A minibinder for a baseplate J/gp47 family protein from Bartonella saheliensis

The surface covered by the binder consisted of a stretch of helix, a nearby strand and adjoining loop residues on a baseplate J/gp47 family protein from Bartonella saheliensis. The structures and outcomes below were all model predictions, and experiments might show something different.

Target sequence, possibly a single domain of the protein: RERIRLHTRSGKGSGTEPYYKFIALSADNRVKDAIIYRKGKNPTIHVAIFGNNEEETASQDLLDKVSQALHDKNVIMTNDTILVHAAVAKVVDLTADVWLLPETALTVLTQMEANLRTAWKQEQALGRELSLSWWISKLMIPGVQKVIAVEPTTDNAVCDEEVLSIGKVTLNFKGRAR

Starting binder, 74 residues: GFFLLGLDPETATIDEIEKAVEELIKYSDDAEELRTQAEALQEILERRFGDDPTFASAMRQLTIELEEAAEARQ

Predicted structure:
């Protein structure tokens, strides 16, 4: 009698609403990712949207289109409350000490930051951690002898609705070595 | 007797500056010369490299190396 309602209700919960996720991803091609969740025992269904544009925060126009799609009478289940919002930017500044090989031009320091930023743009996602070992590895391009993290020295937790952005990158040149 | 073995302090590139610092440290036994060059490099640091924090950091490190070399020659 209530197979669709029971199936949908059994799927309710943080990250367990695949139909609503499908609708959110299909509402506009600017949606790169979406996560469906709830906070504790609050019945409100949160839909966090990560867009695929130069801006990391989904525009209000995009959010309105996703919200309209989810609130369509043929989509939303009776008694569901849906709140659509942008993914929250979590900004992390990075500082590291750097040694170069003796033959490497100092201009490589600029290439180190660019390589890291390019690599993270490809990995950036809702709830995705920027791990210490990973970002150090992206600074270790040809010509770099050693990199030691100054800050952060631990991994950073990222909430389900957050997208981590690399803020300021400070590379302290410490000399040359083999 | 010149800025970093004859470089122009206003136009020398960061790579030229580093090379000259390395040559001074390797071959000079004159503590006062090394100290004078460290002061000269410090004077241009913020003016020429302050807008690029990474290159400013590199210039600060080179200044420190000249100062340490000067101290070792005393």
């Amino acid at each position: 009698r209530e197979r669709i309602r029971l199936h949908t209700r059994s799927g309710k919960g943080s990250g367990t609403e695949p139909y609503y996720k499908f609708i959110a991803l299909s509402a506009d091609n600017r949606v790169k990712d979406a996560i469906i969740y709830r906070k504790g025992k609050n019945p409100t269904i949160h839909v966090a949207i990560f867009g695929n544009n130069e801006e990391e925060t989904a525009s209000q126009d995009l959010l309105d289109k996703v919200s309209q799609a989810l609130h369509d009478k043929n989509v939303i289940m009776t008694n569901d409350t849906i709140l659509v919002h942008a993914a929250v930017a979590k900004v992390v500044d990075l500082t590291a000490d750097v040694w170069l090989l003796p033959e490497t031009a100092l201009t490589v320091l600029t290439q180190m930051e660019a390589n890291l930023r390019t690599a993270w743009k490809q990995e950036q996602a809702l709830g995705r951690e920027l791990s210490l070992s990973w970002w150090i590895s992206k600074l270790m391009i040809p010509g770099v002898q050693k990199v030691i993290a100054v800050e952060p020295t631990t991994d950073n937790a990222v909430c389900d609705e957050e997208v981590l952005s690399i803020g300021k990158v400070t590379l302290n040149f410490k000399g040359r070595a083999r | 007797g010149f800025f970093l073995l004859g470089l122009d302090p206003e136009t020398a590139t960061i790579d030229e500056i580093e090379k000259a610092v390395e040559e001074l440290i390797k071959y000079s036994d004159d503590a006062e010369e090394l100290r004078t060059q460290a002061e000269a490099l410090q004077e241009i640091l913020e003016r020429r490299f302050g807008d690029d924090p990474t290159f400013a950091s590199a210039m600060r490190q080179l200044t420190i190396e000249l100062e340490e070399a000067a101290e070792a020659r005393q």

The starting binder served as the first baseline, and the model could not place it reliably on the target. Each variant was made from the baseline of the moment and compared with it.

The outcome of R48Q, in the binder's second helix, was a predicted loss of binding. The change replaced a positive side chain with a neutral one, but neither version had a dependable position on the target, so no contacts could explain the loss. Arg48 was kept.

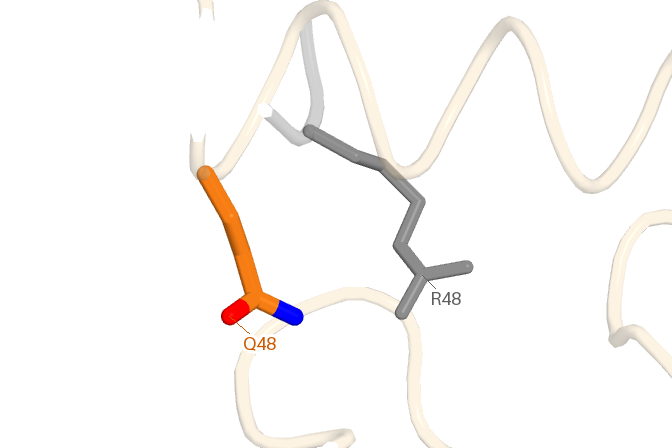
R48Q with no target residue near enough to draw; in the close-ups the old side chain is gray, the new one orange and target residues blue. The close-ups each come from a single predicted structure, whose polar contacts are dashed; the text goes by what most predictions agree on, which may be fewer bonds.

E10D and F55M together amounted to a large predicted improvement. The binder now took up a defined pose, with Met55 in its third helix resting against target Leu109, while Asp10, in a loop, made no lasting contact. Flexible, nonpolar methionine was a plausible partner for leucine, though neither change was tested alone. Both entered the baseline.

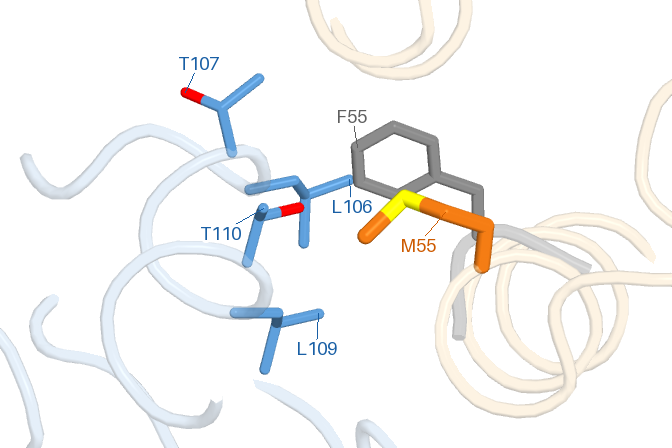
F55M with target Leu106, Thr107, Leu109 and Thr110.

The binder carrying E18M fell far below the baseline in predicted binding. Glu18, in the first helix, had lain against target Leu106 and formed a salt bridge with target Arg176. Methionine could offer a nonpolar surface but no negative charge, which probably explained why the pose became uncertain. Glu18 stayed.

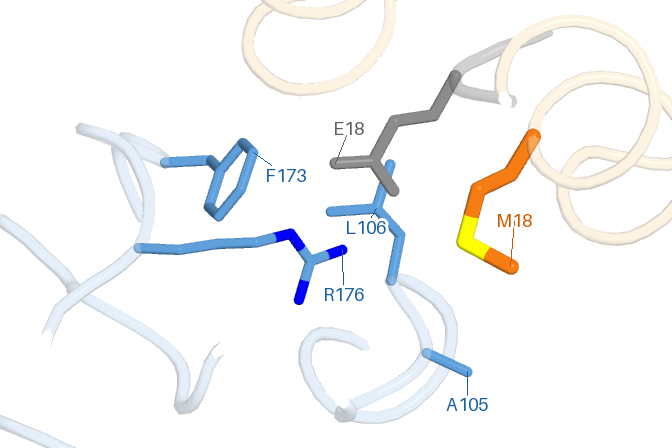
E18M with target Ala105, Leu106, Phe173 and Arg176.

T54M sharply weakened predicted binding. In the third helix, Thr54 had nestled against target Leu109 and Leu171 and hydrogen-bonded to the backbone of Leu171. Threonine's methyl and hydroxyl groups suited that mixed setting, whereas methionine was longer and had no hydroxyl. The variant could not be placed reliably and was dropped.

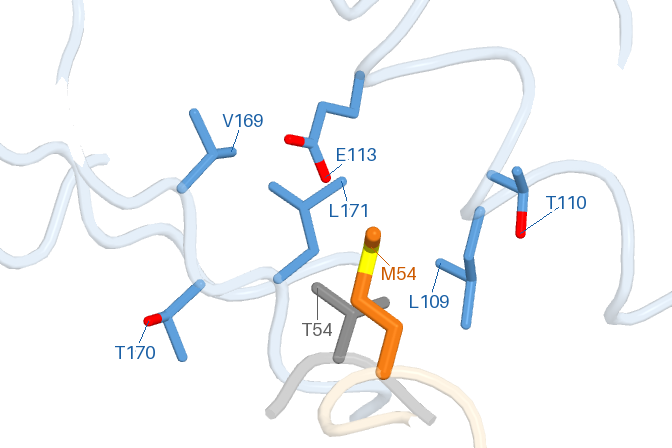
T54M with target Leu109, Thr110, Glu113, Val169, Thr170 and Leu171.

With I14V, the binder was predicted to perform about like the baseline. Both isoleucine and valine at this first-helix position leaned on target Leu106, suggesting that a slightly smaller branched, nonpolar side chain was enough. With no clear gain, Ile14 was retained.

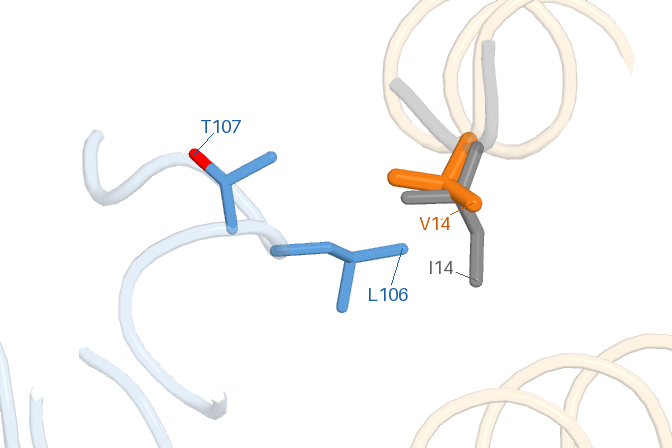
I14V with target Leu106 and Thr107.

The outcome of M55E was a large loss of predicted binding. Met55 had made a hydrophobic contact with target Leu109, and glutamate left the binder without a settled pose. Putting a carboxylate against leucine would likely mean shedding water with no charged partner in return. Met55 remained.

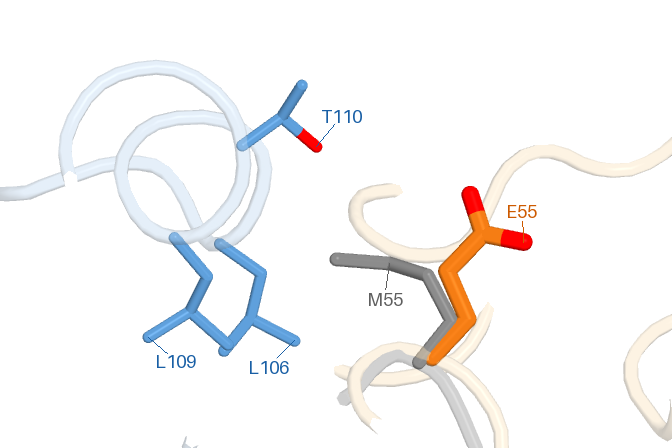
M55E with target Leu106, Leu109 and Thr110.

P53H and S57V, both in the third helix, together made for a major predicted setback. Pro53 had touched target Lys168 and Thr170. Ser57 had sat against target Asn172, hydrogen-bonding to it and to the backbone of Phe173. No reliable pose remained. Losing the serine hydroxyl was one possible cause, but the effects of the changes could not be separated, and neither was kept.

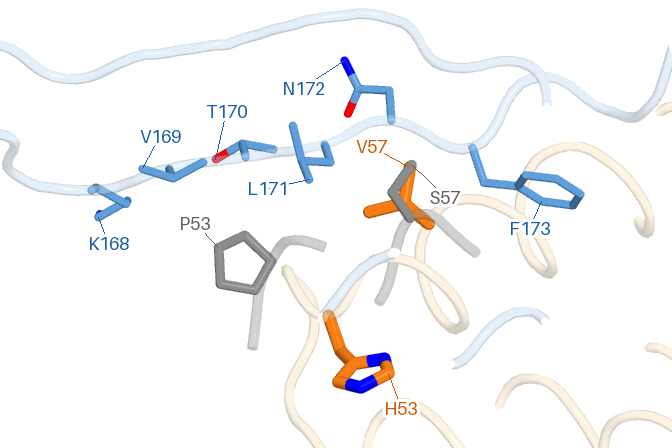
S57V and P53H, laid onto the earlier design's pose, with target Lys168, Val169, Thr170, Leu171, Asn172 and Phe173.

The binder carrying Q61W outperformed the baseline in predicted binding. Gln61, farther along the third helix, had met target Phe173 and Lys174. Tryptophan kept those contacts and reached Gly175 as well. Its broad ring probably covered more of the spot where the target strand ran into a loop, helped by glycine's lack of a side chain. This variant became the baseline.

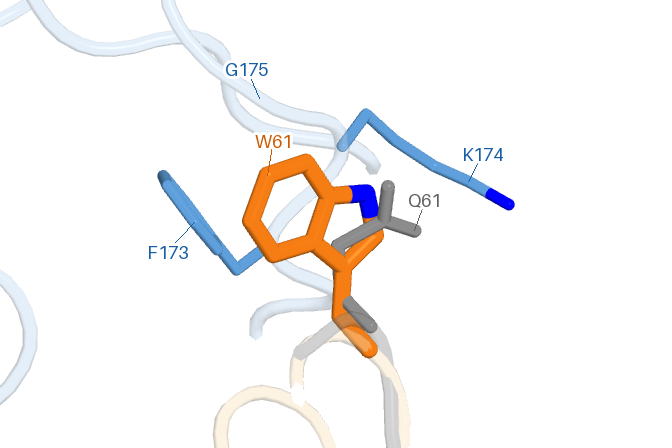
Q61W with target Phe173, Lys174 and Gly175.

W61E weakened predicted binding. Glutamate still touched target Phe173 but gave up Lys174 and Gly175, and it formed no salt bridge with the lysine. Binder Asp15 gained a hydrogen bond to target Thr107, apparently too little to offset the lost coverage. Trp61 was kept.

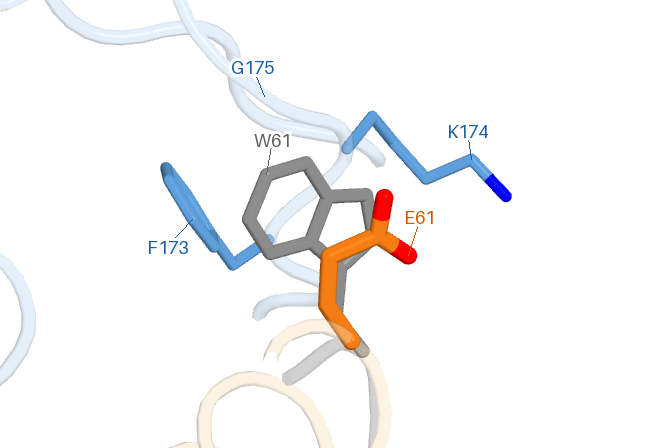
W61E with target Phe173, Lys174 and Gly175.

With P53L, the binder performed much like the baseline in the predictions. Pro53 only grazed target Thr170 in this baseline, and leucine made fuller contact with it. Binder Ser57 also gained a hydrogen bond to the backbone of target Leu171, while binder Asp15 lost touch with target Ala105. These shifts may have cancelled out, and Pro53 stayed.

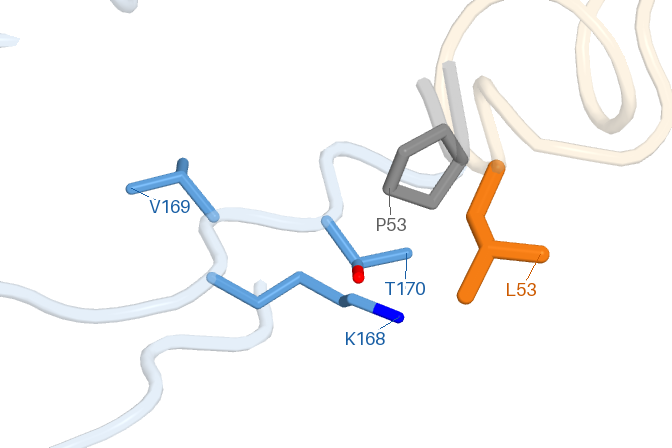
P53L with target Lys168, Val169 and Thr170.

The outcome of A58I was a predicted loss of binding. Ala58, in the third helix, had rested on target Phe173, and isoleucine extended to Leu106 and Leu109 too. However, binder Met55 lost its own contact with Leu109. The bulkier side chain seemed to have crowded its neighbour out, so the extra hydrophobic contact came at a price. Ala58 was retained.

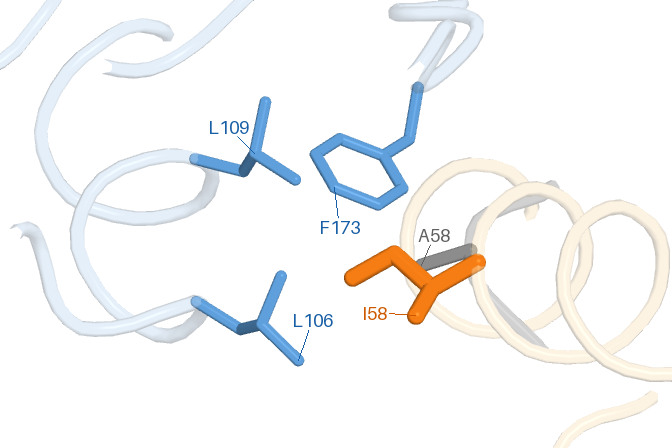
A58I with target Leu106, Leu109 and Phe173.

S57F combined with A58Y was a severe predicted setback. Ser57 had hydrogen-bonded to the backbone of target Phe173, and Ala58 had lain against the same residue. With aromatic rings in both places, the model found no convincing pose. There may have been too little room between the helix and the target, though neither change could be blamed individually. Both were discarded.

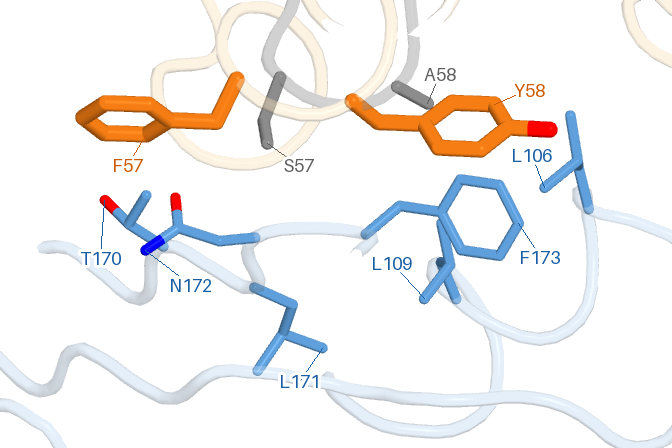
A58Y and S57F, laid onto the earlier design's pose, with target Leu106, Leu109, Thr170, Leu171, Asn172 and Phe173.

The binder carrying T54M and W61D was predicted to bind far less well than the baseline. It had no dependable pose in which to replace the contacts of Thr54 with target Leu109 and Leu171, or of Trp61 with target Phe173, Lys174 and Gly175. T54M alone had already been very damaging in an earlier baseline, so the share due to W61D was unclear. Neither was carried forward.

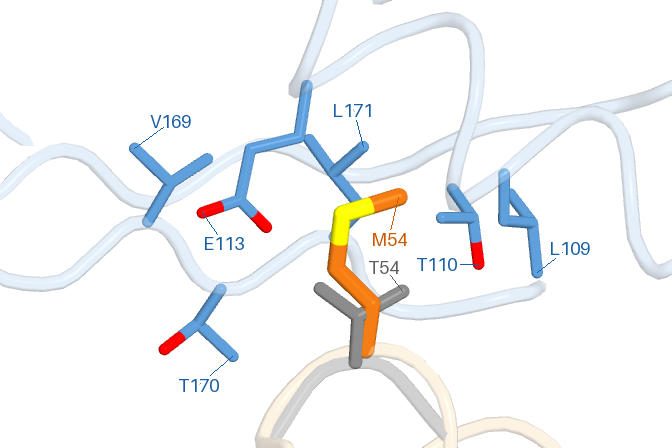
T54M, laid onto the earlier design's pose, with target Leu109, Thr110, Glu113, Val169, Thr170 and Leu171.

I14Q greatly weakened predicted binding. Glutamine still touched target Leu106, as isoleucine had, so the contacts alone did not explain the drop. Since valine had been tolerated, the likely difficulty was a polar amide in a place that favored a nonpolar group. Ile14 remained.

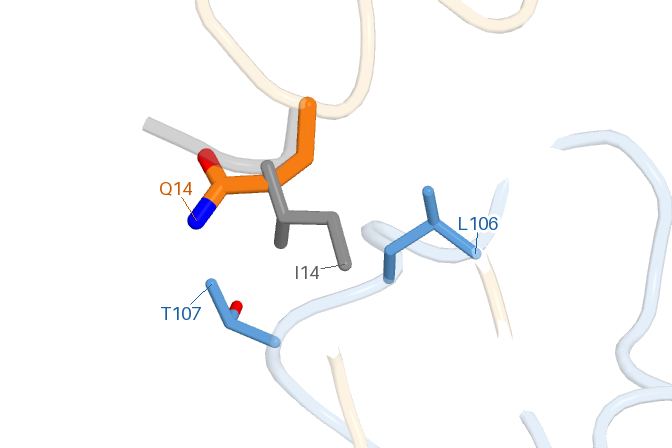
I14Q with target Leu106 and Thr107.

With S57Q, the binder underperformed the baseline in predicted binding. Glutamine preserved the hydrogen bond to the backbone of target Phe173 and added contact with Asn172, but the interface shifted elsewhere. Binder Ile14 moved from target Leu106 to Thr107, and binder Asp15 lost both its contact with Ala105 and its hydrogen bond to the Leu106 backbone. Binder Glu18 now bonded to that backbone, and binder Leu62 met Leu106. The longer side chain may have nudged the binder into a poorer fit, and Ser57 was kept.

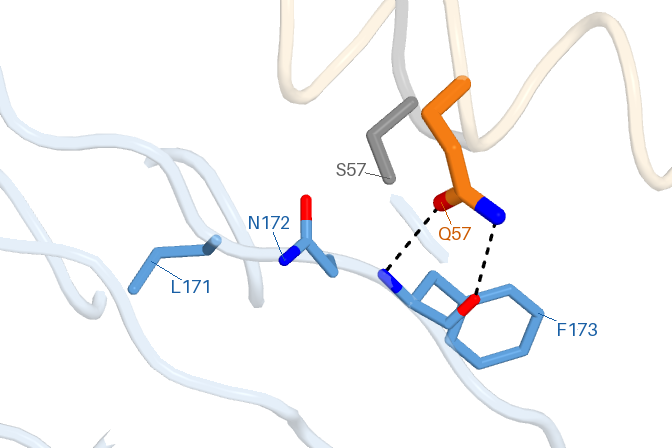
S57Q with target Leu171, Asn172 and Phe173.

The outcome of E18D was a gain in predicted binding. Aspartate kept both the contact with target Leu106 and the salt bridge with Arg176. Nearby, binder Asp15 left target Ala105 and settled against Thr107, hydrogen-bonding to its side chain and backbone. The shorter acid may have let the first helix seat better while preserving the charge pair. The change joined the baseline.

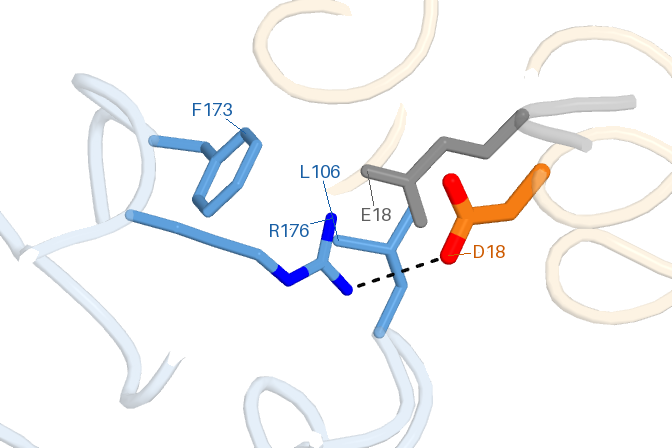
E18D with target Leu106, Phe173 and Arg176.

That variant was the best overall, carrying E10D, E18D, F55M and Q61W. It was predicted to bind far better than the starting binder, and its interface was modelled with confidence.

Final binder: GFFLLGLDPDTATIDEIDKAVEELIKYSDDAEELRTQAEALQEILERRFGDDPTMASAMRWLTIELEEAAEARQ

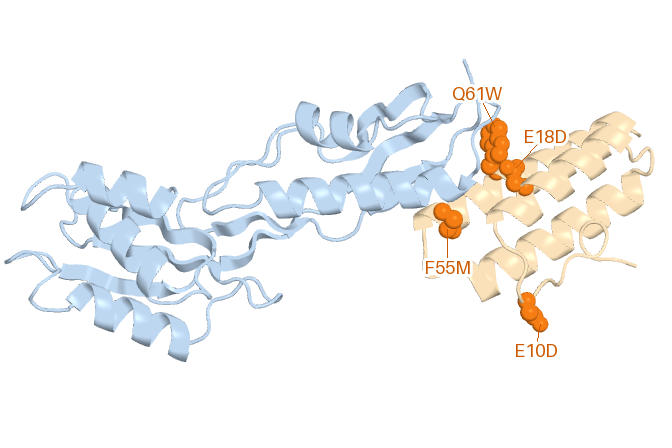
The whole final complex, with the target pale blue, the binder pale orange and the side chains that differ from the start as orange spheres.

Taken together, the predictions favored a binder that covered the target's hydrophobic Leu106, Leu109, Leu171 and Phe173 and made polar contacts around them. In the binder's first helix, that meant isoleucine or valine at position 14 against Leu106, and an acid at 18 for Arg176, with aspartate preferred to glutamate. Asp15, which was never varied, hydrogen-bonded to Thr107 and the Leu106 backbone.

In the third helix, the predictions favored small hydroxyl-bearing residues, Thr54 and Ser57, to bond with the target strand's backbone at Leu171 and Phe173. They also favored methionine at 55 against Leu109, a small alanine at 58 against Leu106 and Phe173, and a broad tryptophan at 61 across Phe173, Lys174 and Gly175. Leu62, also never varied, added cover on Leu106, and position 53 accepted proline or leucine. The things to avoid, by these predictions, were a polar side chain at 14, an acid at 55 or 61, loss of the negative charge at 18, and extra bulk at 54, 57 or 58.